Designing a minibinder against glucose-1-phosphate thymidylyltransferase

The target is bacterial glucose-1-phosphate thymidylyltransferase, with this sequence: MDSSGSGAFDPAAYLADLSVLLPHARGHATPWALTAGLVAILRAHLAGLGPDYRIDGEIAIHRQAAIEPHAVIKPPCVVGPGCFVGSFAYLRGGVFLADGAAVGPSVEVKSSILLKGAKIAHLSFVGDSLIGSGVNIEAGAMLANHRNERAEKEISVAIDGVKRRTGVEKFGALVGDRSRIGANAVLAPGTILAPDSIVARLALVDQDDGAPAR

The starting binder is a 93-residue minibinder: GDDDDDEEDEEEKKELIAAIREALEKFEADPEAITGEDASNLQYILAKLAQVLKKDPKKKATVAKMASIALDMYAKGENGFAELFAMLDELAR

Computed backbone of the complex, before any changes:
């Protein structure tokens, strides 16, 4: 079994602005290490925020963000300039919204990063995921984060056709910059999408056939 | 082989049905605790079941109806548990 360090993951190939927008993520070698460590990353990020943010405990909301009534925001959370958080949205488990990101009404975001201008339309779920700049997730799309259907709960991912074990039981997706996720599409846990990917409406994306890792 | 694929599909079908039943039983015991994460993971299992049932259009259509009902329960607070369990029992036959 090769170590996870061979063929090192290059975040810039998928998420061009990640290191600039969230520099404390730089010490995390894989997407699933990043989402698992997101609470600590956000706590470090919060310490450097200036007066353009209204900060209450571990929740920082930029003064140019728009938060609709009845949104529920759990700490730690950073909501950047120009962001929108719709009515009854539920943000929990560590959430970072970069400049201009939008979370639609009744959307649940858990332990995830939305980069510049990423948009999640109403009723969608995004958990334990990294969402690239300019990504559009249409209404009702579900980025599943757990293998409820298997006795073996560890998430595996496929990178360049090679299946790799993650060591975690919760991880959703890496959605590369500018990708479009169609309405009511379902991404299986461990989905890795290159920049500019298009997922059809109602599609199931499942990159893990259940075979042992090579 | 061809018959081996049918046995694997039938076993995967049984596993998926069991996972759906477990999820629905948990949700029915505490409907107010259902989260978007729960809904998302259920939609994922239903999508997998539909894929396994691709050669049975009637059962595949039943799974599509289940997915719609489950989403309405989460999004709109509608009570659909009795219908979902009945559909699941039908699929298990």
């Amino acid at each position: 079994m090769d170590s996870s360090g061979s063929g090192a993951f290059d975040p810039a190939a998928y998420l061009a602005d990640l290191s600039v927008l969230l520099p404390h993520a730089r010490g995390h070698a894989t997407p699933w290490a990043l989402t698992a460590g997101l609470v600590a990353i956000l706590r470090a990020h919060l310490a450097g925020l200036g007066p353009d943010y209204r900060i209450d405990g571990e929740i920082a909301i930029h003064r140019q963000a728009a938060i609709e009534p009845h949104a529920v925001i759990k700490p730690p959370c950073v909501v950047g300039p120009g962001c929108f958080v719709g009515s009854f949205a539920y943000l929990r488990g560590g959430v970072f919204l970069a400049d201009g990101a939008a979370v639609g009404p009744s959307v649940e975001v858990k332990s995830s990063i939305l980069l510049k201008g990423a948009k999640i339309a109403h009723l969608s779920f995004v958990g334990d995921s990294l969402i690239g700049s300019g990504v559009n997730i249409e209404a009702g799309a579900m980025l599943a984060n757990h293998r409820n259907e298997r006795a073996e709960k560890e998430i595996s991912v496929a990178i360049d056709g090679v299946k790799r074990r993650t060591g975690v039981e919760k991880f959703g997706a890496l959605v590369g910059d500018r990708s479009r996720i169609g309405a009511n599409a379902v991404l299986a846990p461990g989905t890795i999408l290159a920049p500019d990917s298009i997922v059809a409406r109602l599609a199931l994306v499942d990159q893990d056939d259940g075979a042992p890792a090579r | 082989g061809d018959d081996d694929d049918d046995e694997e599909d039938e076993e995967e079908k049984k596993e998926l049905i069991a996972a759906i039943r477990e999820a629905l039983e948990k949700f029915e015991a505490d409907p107010e605790a259902i989260t978007g994460e729960d809904a998302s993971n259920l939609q994922y299992i239903l999508a997998k079941l539909a894929q396994v049932l691709k050669k049975d259009p009637k059962k595949k259509a039943t799974v599509a109806k289940m997915a719609s009902i489950a989403l309405d329960m989460y999004a709109k607070g509608e009570n659909g548990f009795a219908e979902l369990f009945a559909m699941l029992d039908e699929l298990a036959r």

Every structure and binding outcome here comes from computation, and none has been measured.

Q: Is G to Y at position 36 of the binder predicted to improve recognition of the target?

A: No, predicted recognition worsens. In the parent (the best design so far), G36 lies in helix 2 and makes a backbone hydrogen bond to the target's E108. Tyrosine rests against target residues E108, L123, F125 and M142 and bonds to the backbone of L123, but the original bond disappears. Glycine may let the helix approach more closely than a bulky ring allows. The substitution is dropped.

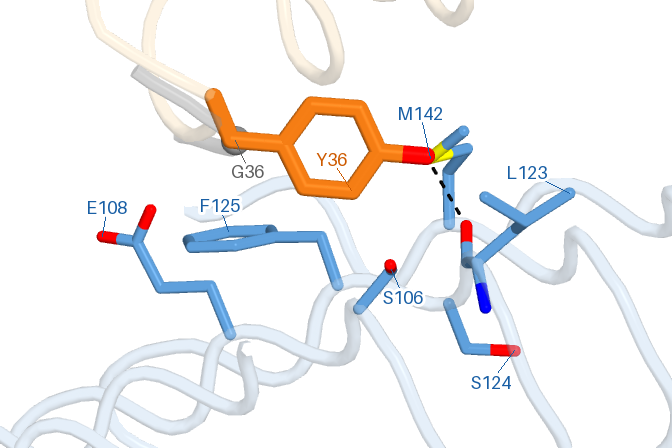
G to Y at position 36 near target residues E108, L123, F125 and M142, with the old side chain gray, the new one orange and the target's residues blue. Dashes in these pictures mark polar contacts in a single prediction; the text follows the consensus of the predictions, so the two can differ.

Q: What is the predicted effect on binding of E to Q at position 37 with K to H at position 48?

A: Negative, and strongly so. Both positions are in helix 2. The parent's E37 forms salt bridges with the target's R92 and K170, while its K48 pairs with the target's D206. Glutamine is neutral and histidine mostly so, and the variant has no reliable bound arrangement. Losing these charge pairs is a plausible cause, though the two substitutions cannot be separated. Neither is kept.

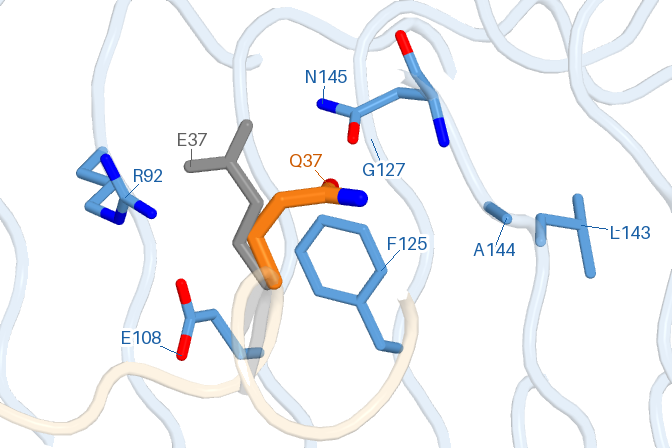
E to Q at position 37, laid onto the parent's pose near target residues R92, E108, F125 and N145.

Q: Is predicted binding preserved with K to E at position 48 alone?

A: No, it is greatly reduced, and the binder finds no convincing place on the target. The parent's K48 lies along the target's L204 and offers a positive charge to D206. Glutamate would face that aspartate with a like charge, probably turning attraction into repulsion. K48 stays.

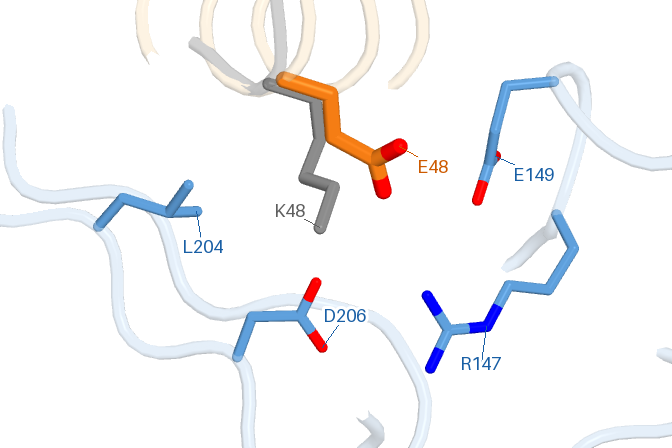
K to E at position 48, laid onto the parent's pose near target residues R147, E149, L204 and D206.

Q: Does Y to L at position 44, together with K to R at position 48, compromise predicted binding relative to the parent?

A: Yes, severely. The parent's Y44, in helix 2, sits among the target's A144, V186, A188, P189 and L204 and hydrogen-bonds to R147 and E149. Leucine keeps the hydrophobic character but cannot make those side-chain bonds. Arginine keeps the charge of K48 but ends in a broader group. With no dependable model of the complex, either could be responsible, and the pair is discarded.

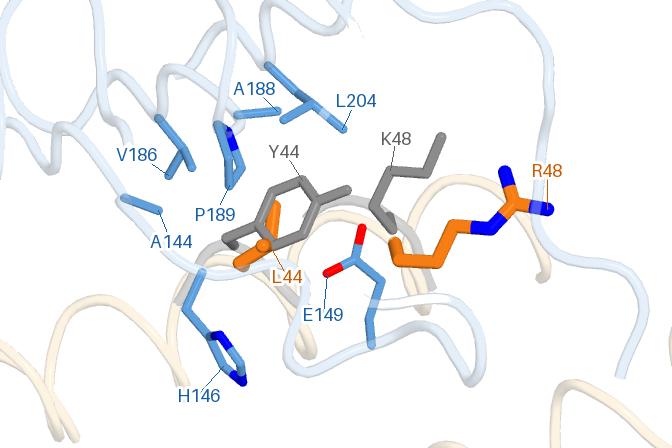
Y to L at position 44 and K to R at position 48, with target residues including A144, E149, V186, P189 and L204.

Q: Is binding predicted to be lost with L to R at position 16 and L to M at position 71?

A: Yes, predicted binding declines sharply, leaving the binder's placement uncertain. The parent's L16, in helix 1, touches the target's E149, and its L71, in helix 3, only grazes the target's M142 and N184. Arginine might seem a good partner for E149, but replacing a leucine with a charged residue could disturb the binder's own helix packing. Methionine is the milder change, though this design tests neither separately. The parent stands.

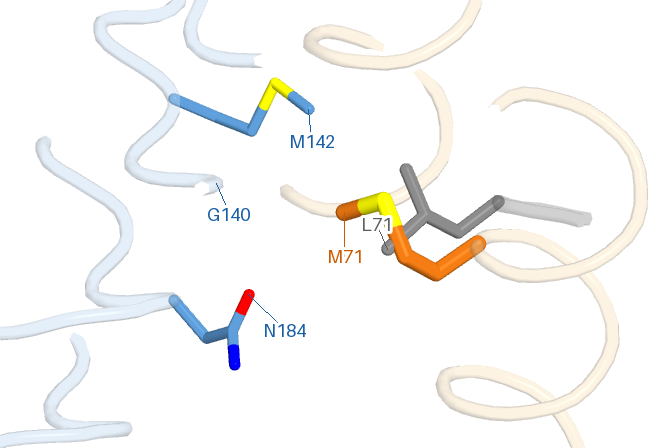
L to M at position 71, with target residues G140, M142 and N184.

Q: Do E to R at position 37 and Q to Y at position 43 confer better predicted recognition?

A: No, predicted recognition becomes far worse, and no credible complex emerges. Arginine would bring a positive charge to the target's R92, K110 and K170, where E37 supplies a negative one. Tyrosine adds bulk where the binder's Q43, also in helix 2, meets the target's M142. The charge reversal looks the likelier culprit, but crowding may contribute. Both are set aside.

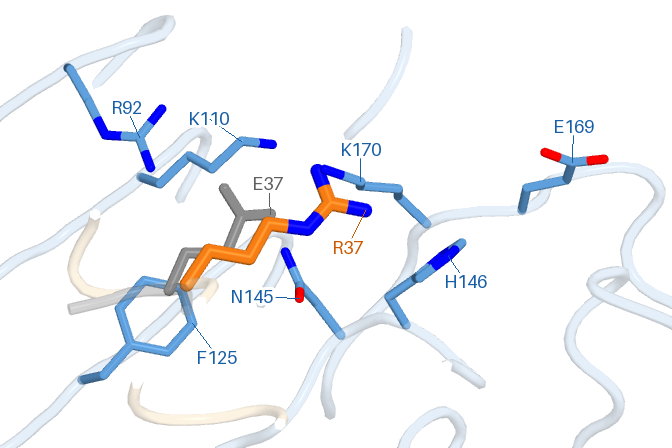
E to R at position 37, laid onto the parent's pose near target residues R92, K110, F125, N145 and K170.

Q: What is the predicted effect of A to P at position 47?

A: Strongly negative, with no trustworthy docked structure. The parent's A47 touches the target's L204 from within helix 2. Proline lacks the backbone hydrogen that a helix needs for its regular bonding, so it probably distorts the segment carrying Y44 and K48. Alanine is retained.

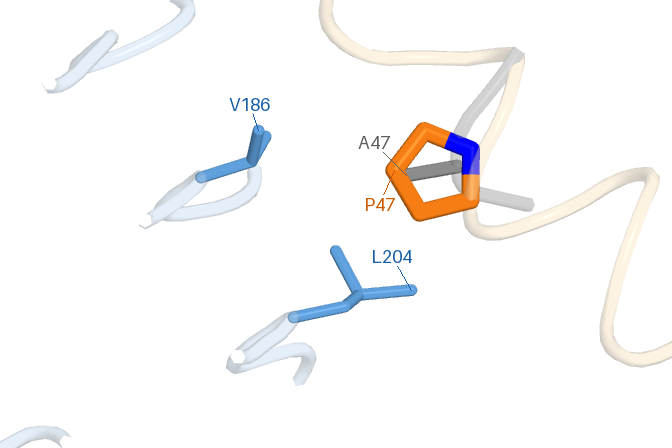
A to P at position 47, laid onto the parent's pose near target residues V186 and L204.

Q: Is predicted binding preserved with A to L at position 23?

A: It is preserved and improved. A23, in helix 1, makes no consistent contact with the target, whereas leucine reaches the target's N148. The binder's N41 also gains a hydrogen bond to N148. The longer side chain appears to fill unused space beside this target loop. This design becomes the parent.

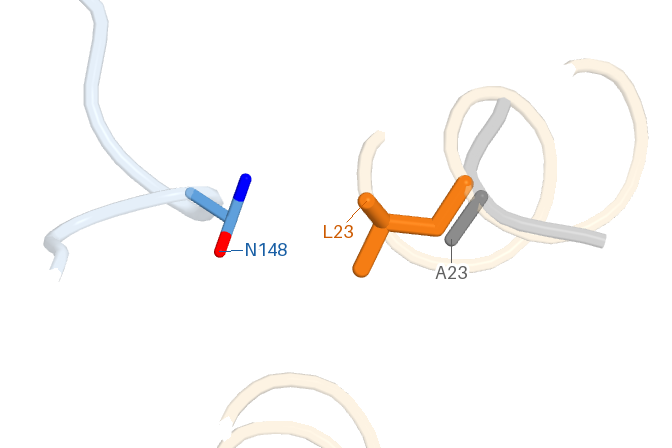
A to L at position 23, with target residue N148.

Q: Do I to L at position 45 and A to L at position 47 compromise predicted binding?

A: Yes, they do. L45, in helix 2, touches the target's N148 and E149 just as isoleucine does, and L47 reaches the target's V186 as well as L204. However, the binder's N41 loses its bond to N148, and its E37 now lies near the like-charged E108 of the target. The added bulk may shift the helix slightly, although neither substitution can be blamed individually. Neither carries forward.

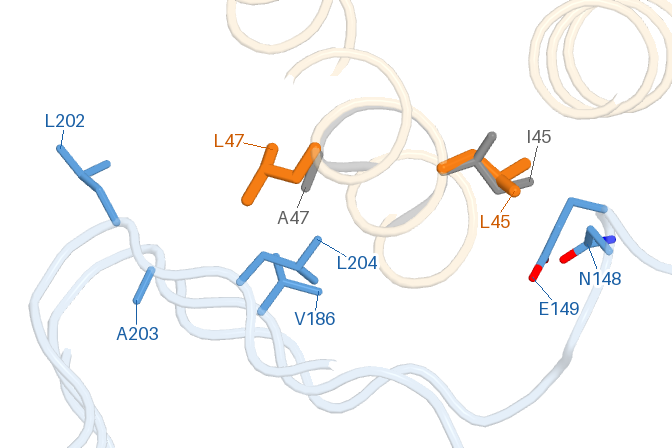
I to L at position 45 and A to L at position 47, with target residues including N148, E149, V186 and L204.

Q: Is predicted binding lost with E to R at position 15 and I to T at position 45?

A: No, predicted binding strengthens. Position 15, in helix 1, has no lasting target contact with either side chain. T45 only brushes the target's N148 and E149, and the bond from the binder's N41 to N148 disappears here too, so that bond seems dispensable. The contacts do not explain the gain. A smaller, polar residue may suit this polar loop, or R15 may help indirectly by changing the binder's charge. Both enter the parent.

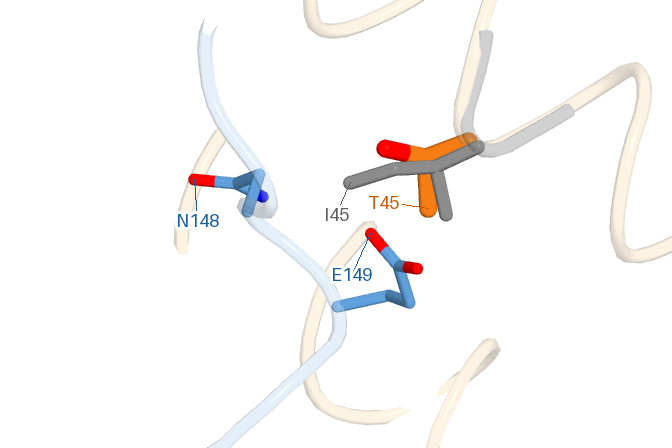
I to T at position 45, with target residues N148 and E149.

Q: Are Q to M at position 43 and T to D at position 45 predicted to improve recognition?

A: No, predicted recognition worsens. M43 meets the target's M142, as glutamine does. D45 gains a hydrogen bond to the target's N148 but puts a negative charge beside E149. That repulsion may outweigh the new bond, though a cost from methionine cannot be excluded. The parent keeps Q43 and T45.

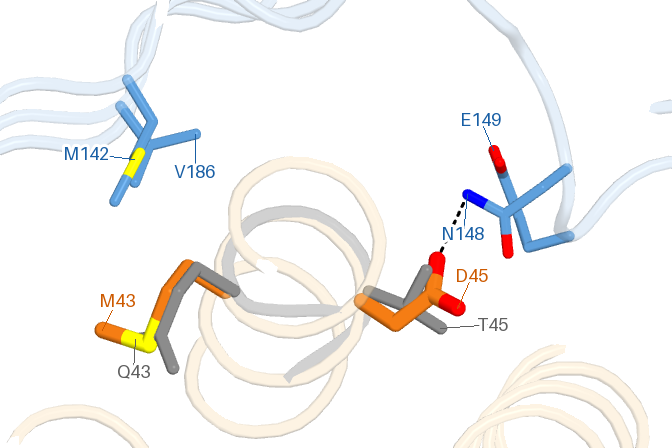
Q to M at position 43 and T to D at position 45, with target residues M142, N148, E149 and V186.

Q: How do E to L at position 37 and T to H at position 45 affect predicted binding?

A: Negatively, and by a wide margin. No well-defined complex is predicted. Leucine could cover the target's F125, but it cannot replace the salt bridges of E37 or its hydrogen bond to the target's N145. Histidine also puts a ring where threonine lightly meets the target's N148 and E149. The result fits a need for glutamate at position 37 without isolating it. Both are dropped.

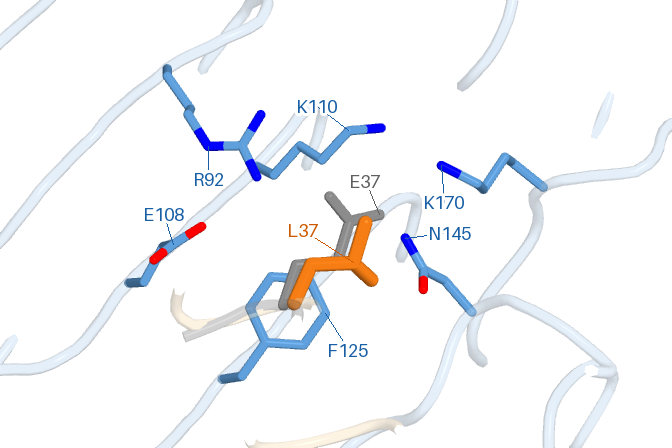
E to L at position 37, laid onto the parent's pose near target residues R92, K110, F125, N145 and K170.

Q: Is predicted binding preserved with A to P at position 29 and A to M at position 39?

A: Yes, and it improves. Position 29 lies in a binder loop, where proline is more easily accommodated than in a helix, and it has no regular target contact before or after. In helix 2, methionine at position 39 reaches the target's M142, which alanine does not. This hydrophobic contact is the visible gain, but a stiffer loop could also help. Both join the parent.

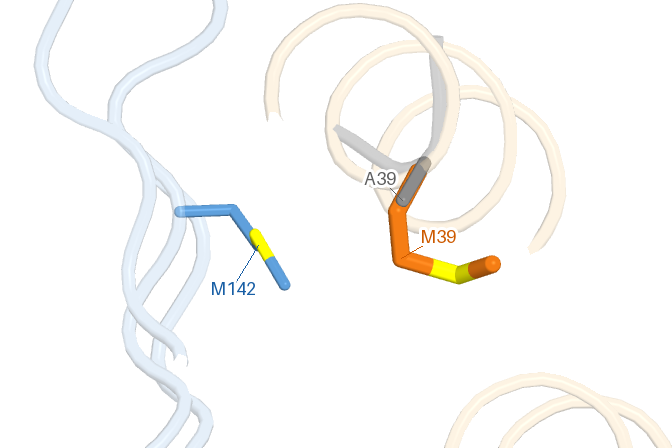
A to M at position 39, with target residue M142.

Q: Do E to D at position 37 and A to E at position 75 compromise predicted binding?

A: Yes, heavily, and the binding geometry becomes unclear. Aspartate keeps the charge of E37 but is one carbon shorter, so it may fall short of the target's R92 and K170. In helix 3, glutamate replaces an alanine that rests against the target's hydrophobic L123, a poor setting for a charge. Either could account for the decline, and neither is kept.

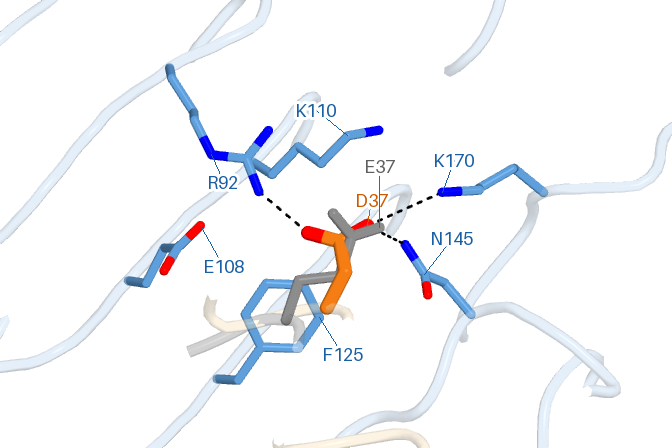
E to D at position 37, with target residues R92, E108, K110, F125, N145 and K170.

Q: Is predicted binding lost with M to L at position 39 and Y to L at position 44?

A: No, it stays about the same. L39 still touches the target's M142. L44 gives up the tyrosine's hydrogen bonds but keeps its contacts with the target's A144, E149, V186, A188 and P189, and the binder's T45 and K48 settle against E149. Hydrophobic filling therefore seems to matter more at position 44 than hydrogen bonding. This casts suspicion on R48 in the earlier pairing with L44, although the parent has changed since. With no clear gain, the parent stays as it is.

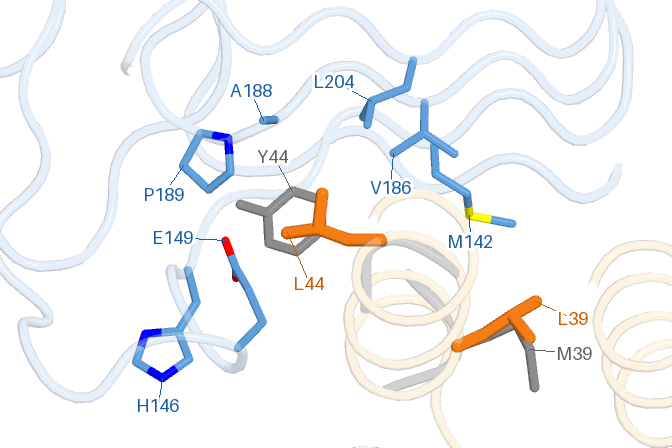
M to L at position 39 and Y to L at position 44, with target residues including M142, E149, V186, A188 and P189.

Q: Does Y to L at position 44, paired with L to M at position 71, improve predicted recognition?

A: Yes, predicted recognition improves. L44 again occupies the tyrosine's patch without its hydrogen bonds, and M71 makes firm contact with the target's M142, which leucine only grazes. The binder's S40 gains contact with the target's A144, and its T45 with E149. M71 may supply the advantage, but the preceding design also lacks M39, so the comparison does not isolate it. Its acceptance here does suggest that R16 caused the trouble in their earlier pairing. Both substitutions are kept.

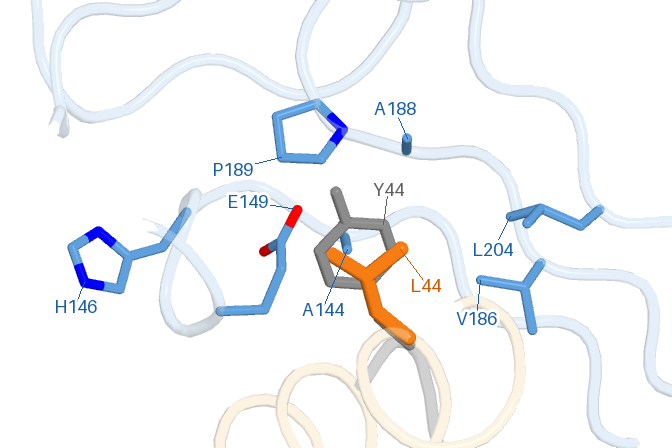
Y to L at position 44, with target residues including A144, E149, V186, A188 and P189.

This last design is the best overall, with a confidently modelled interface and predicted binding far better than the start. It carries R15, L23, P29, M39, L44, T45 and M71, and its sequence is: GDDDDDEEDEEEKKRLIAAIRELLEKFEPDPEAITGEDMSNLQLTLAKLAQVLKKDPKKKATVAKMASIAMDMYAKGENGFAELFAMLDELAR

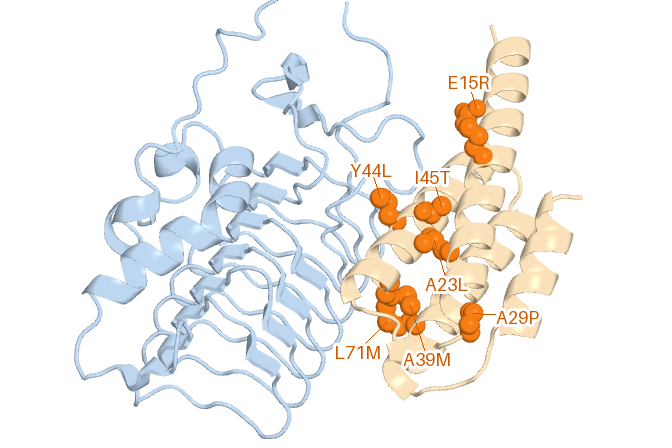
The whole final complex, with the target pale blue, the binder pale orange and the side chains that differ from the start as orange spheres.

The predictions favor a binder whose helix 2 carries most of the interface and holds a charge near each end. E37 pairs with the target's R92 and K170, and K48 with its D206, even though each also lies near like charges. Every design that replaces either fares far worse, although only the charge reversal at position 48 is tested alone.

Between those charges, the predictions favor hydrophobic side chains: leucine or tyrosine at position 44 against the target's A144, V186, A188 and P189, and methionines at positions 39 and 71 around its M142. Beside the target's N148 and E149, the best design uses leucines at positions 16 and 23 and a small, neutral threonine at position 45. Small residues appear to suit the close approaches, with G36 at the target's E108, A47 at L204 and A75 at L123.

The predictions argue against bulk at position 36, proline at position 47 and a negative charge facing the target's D206. Less certainly, because the evidence comes from paired substitutions, they also disfavor arginine at position 16, a larger residue at position 47 and acidic residues at positions 45 and 75.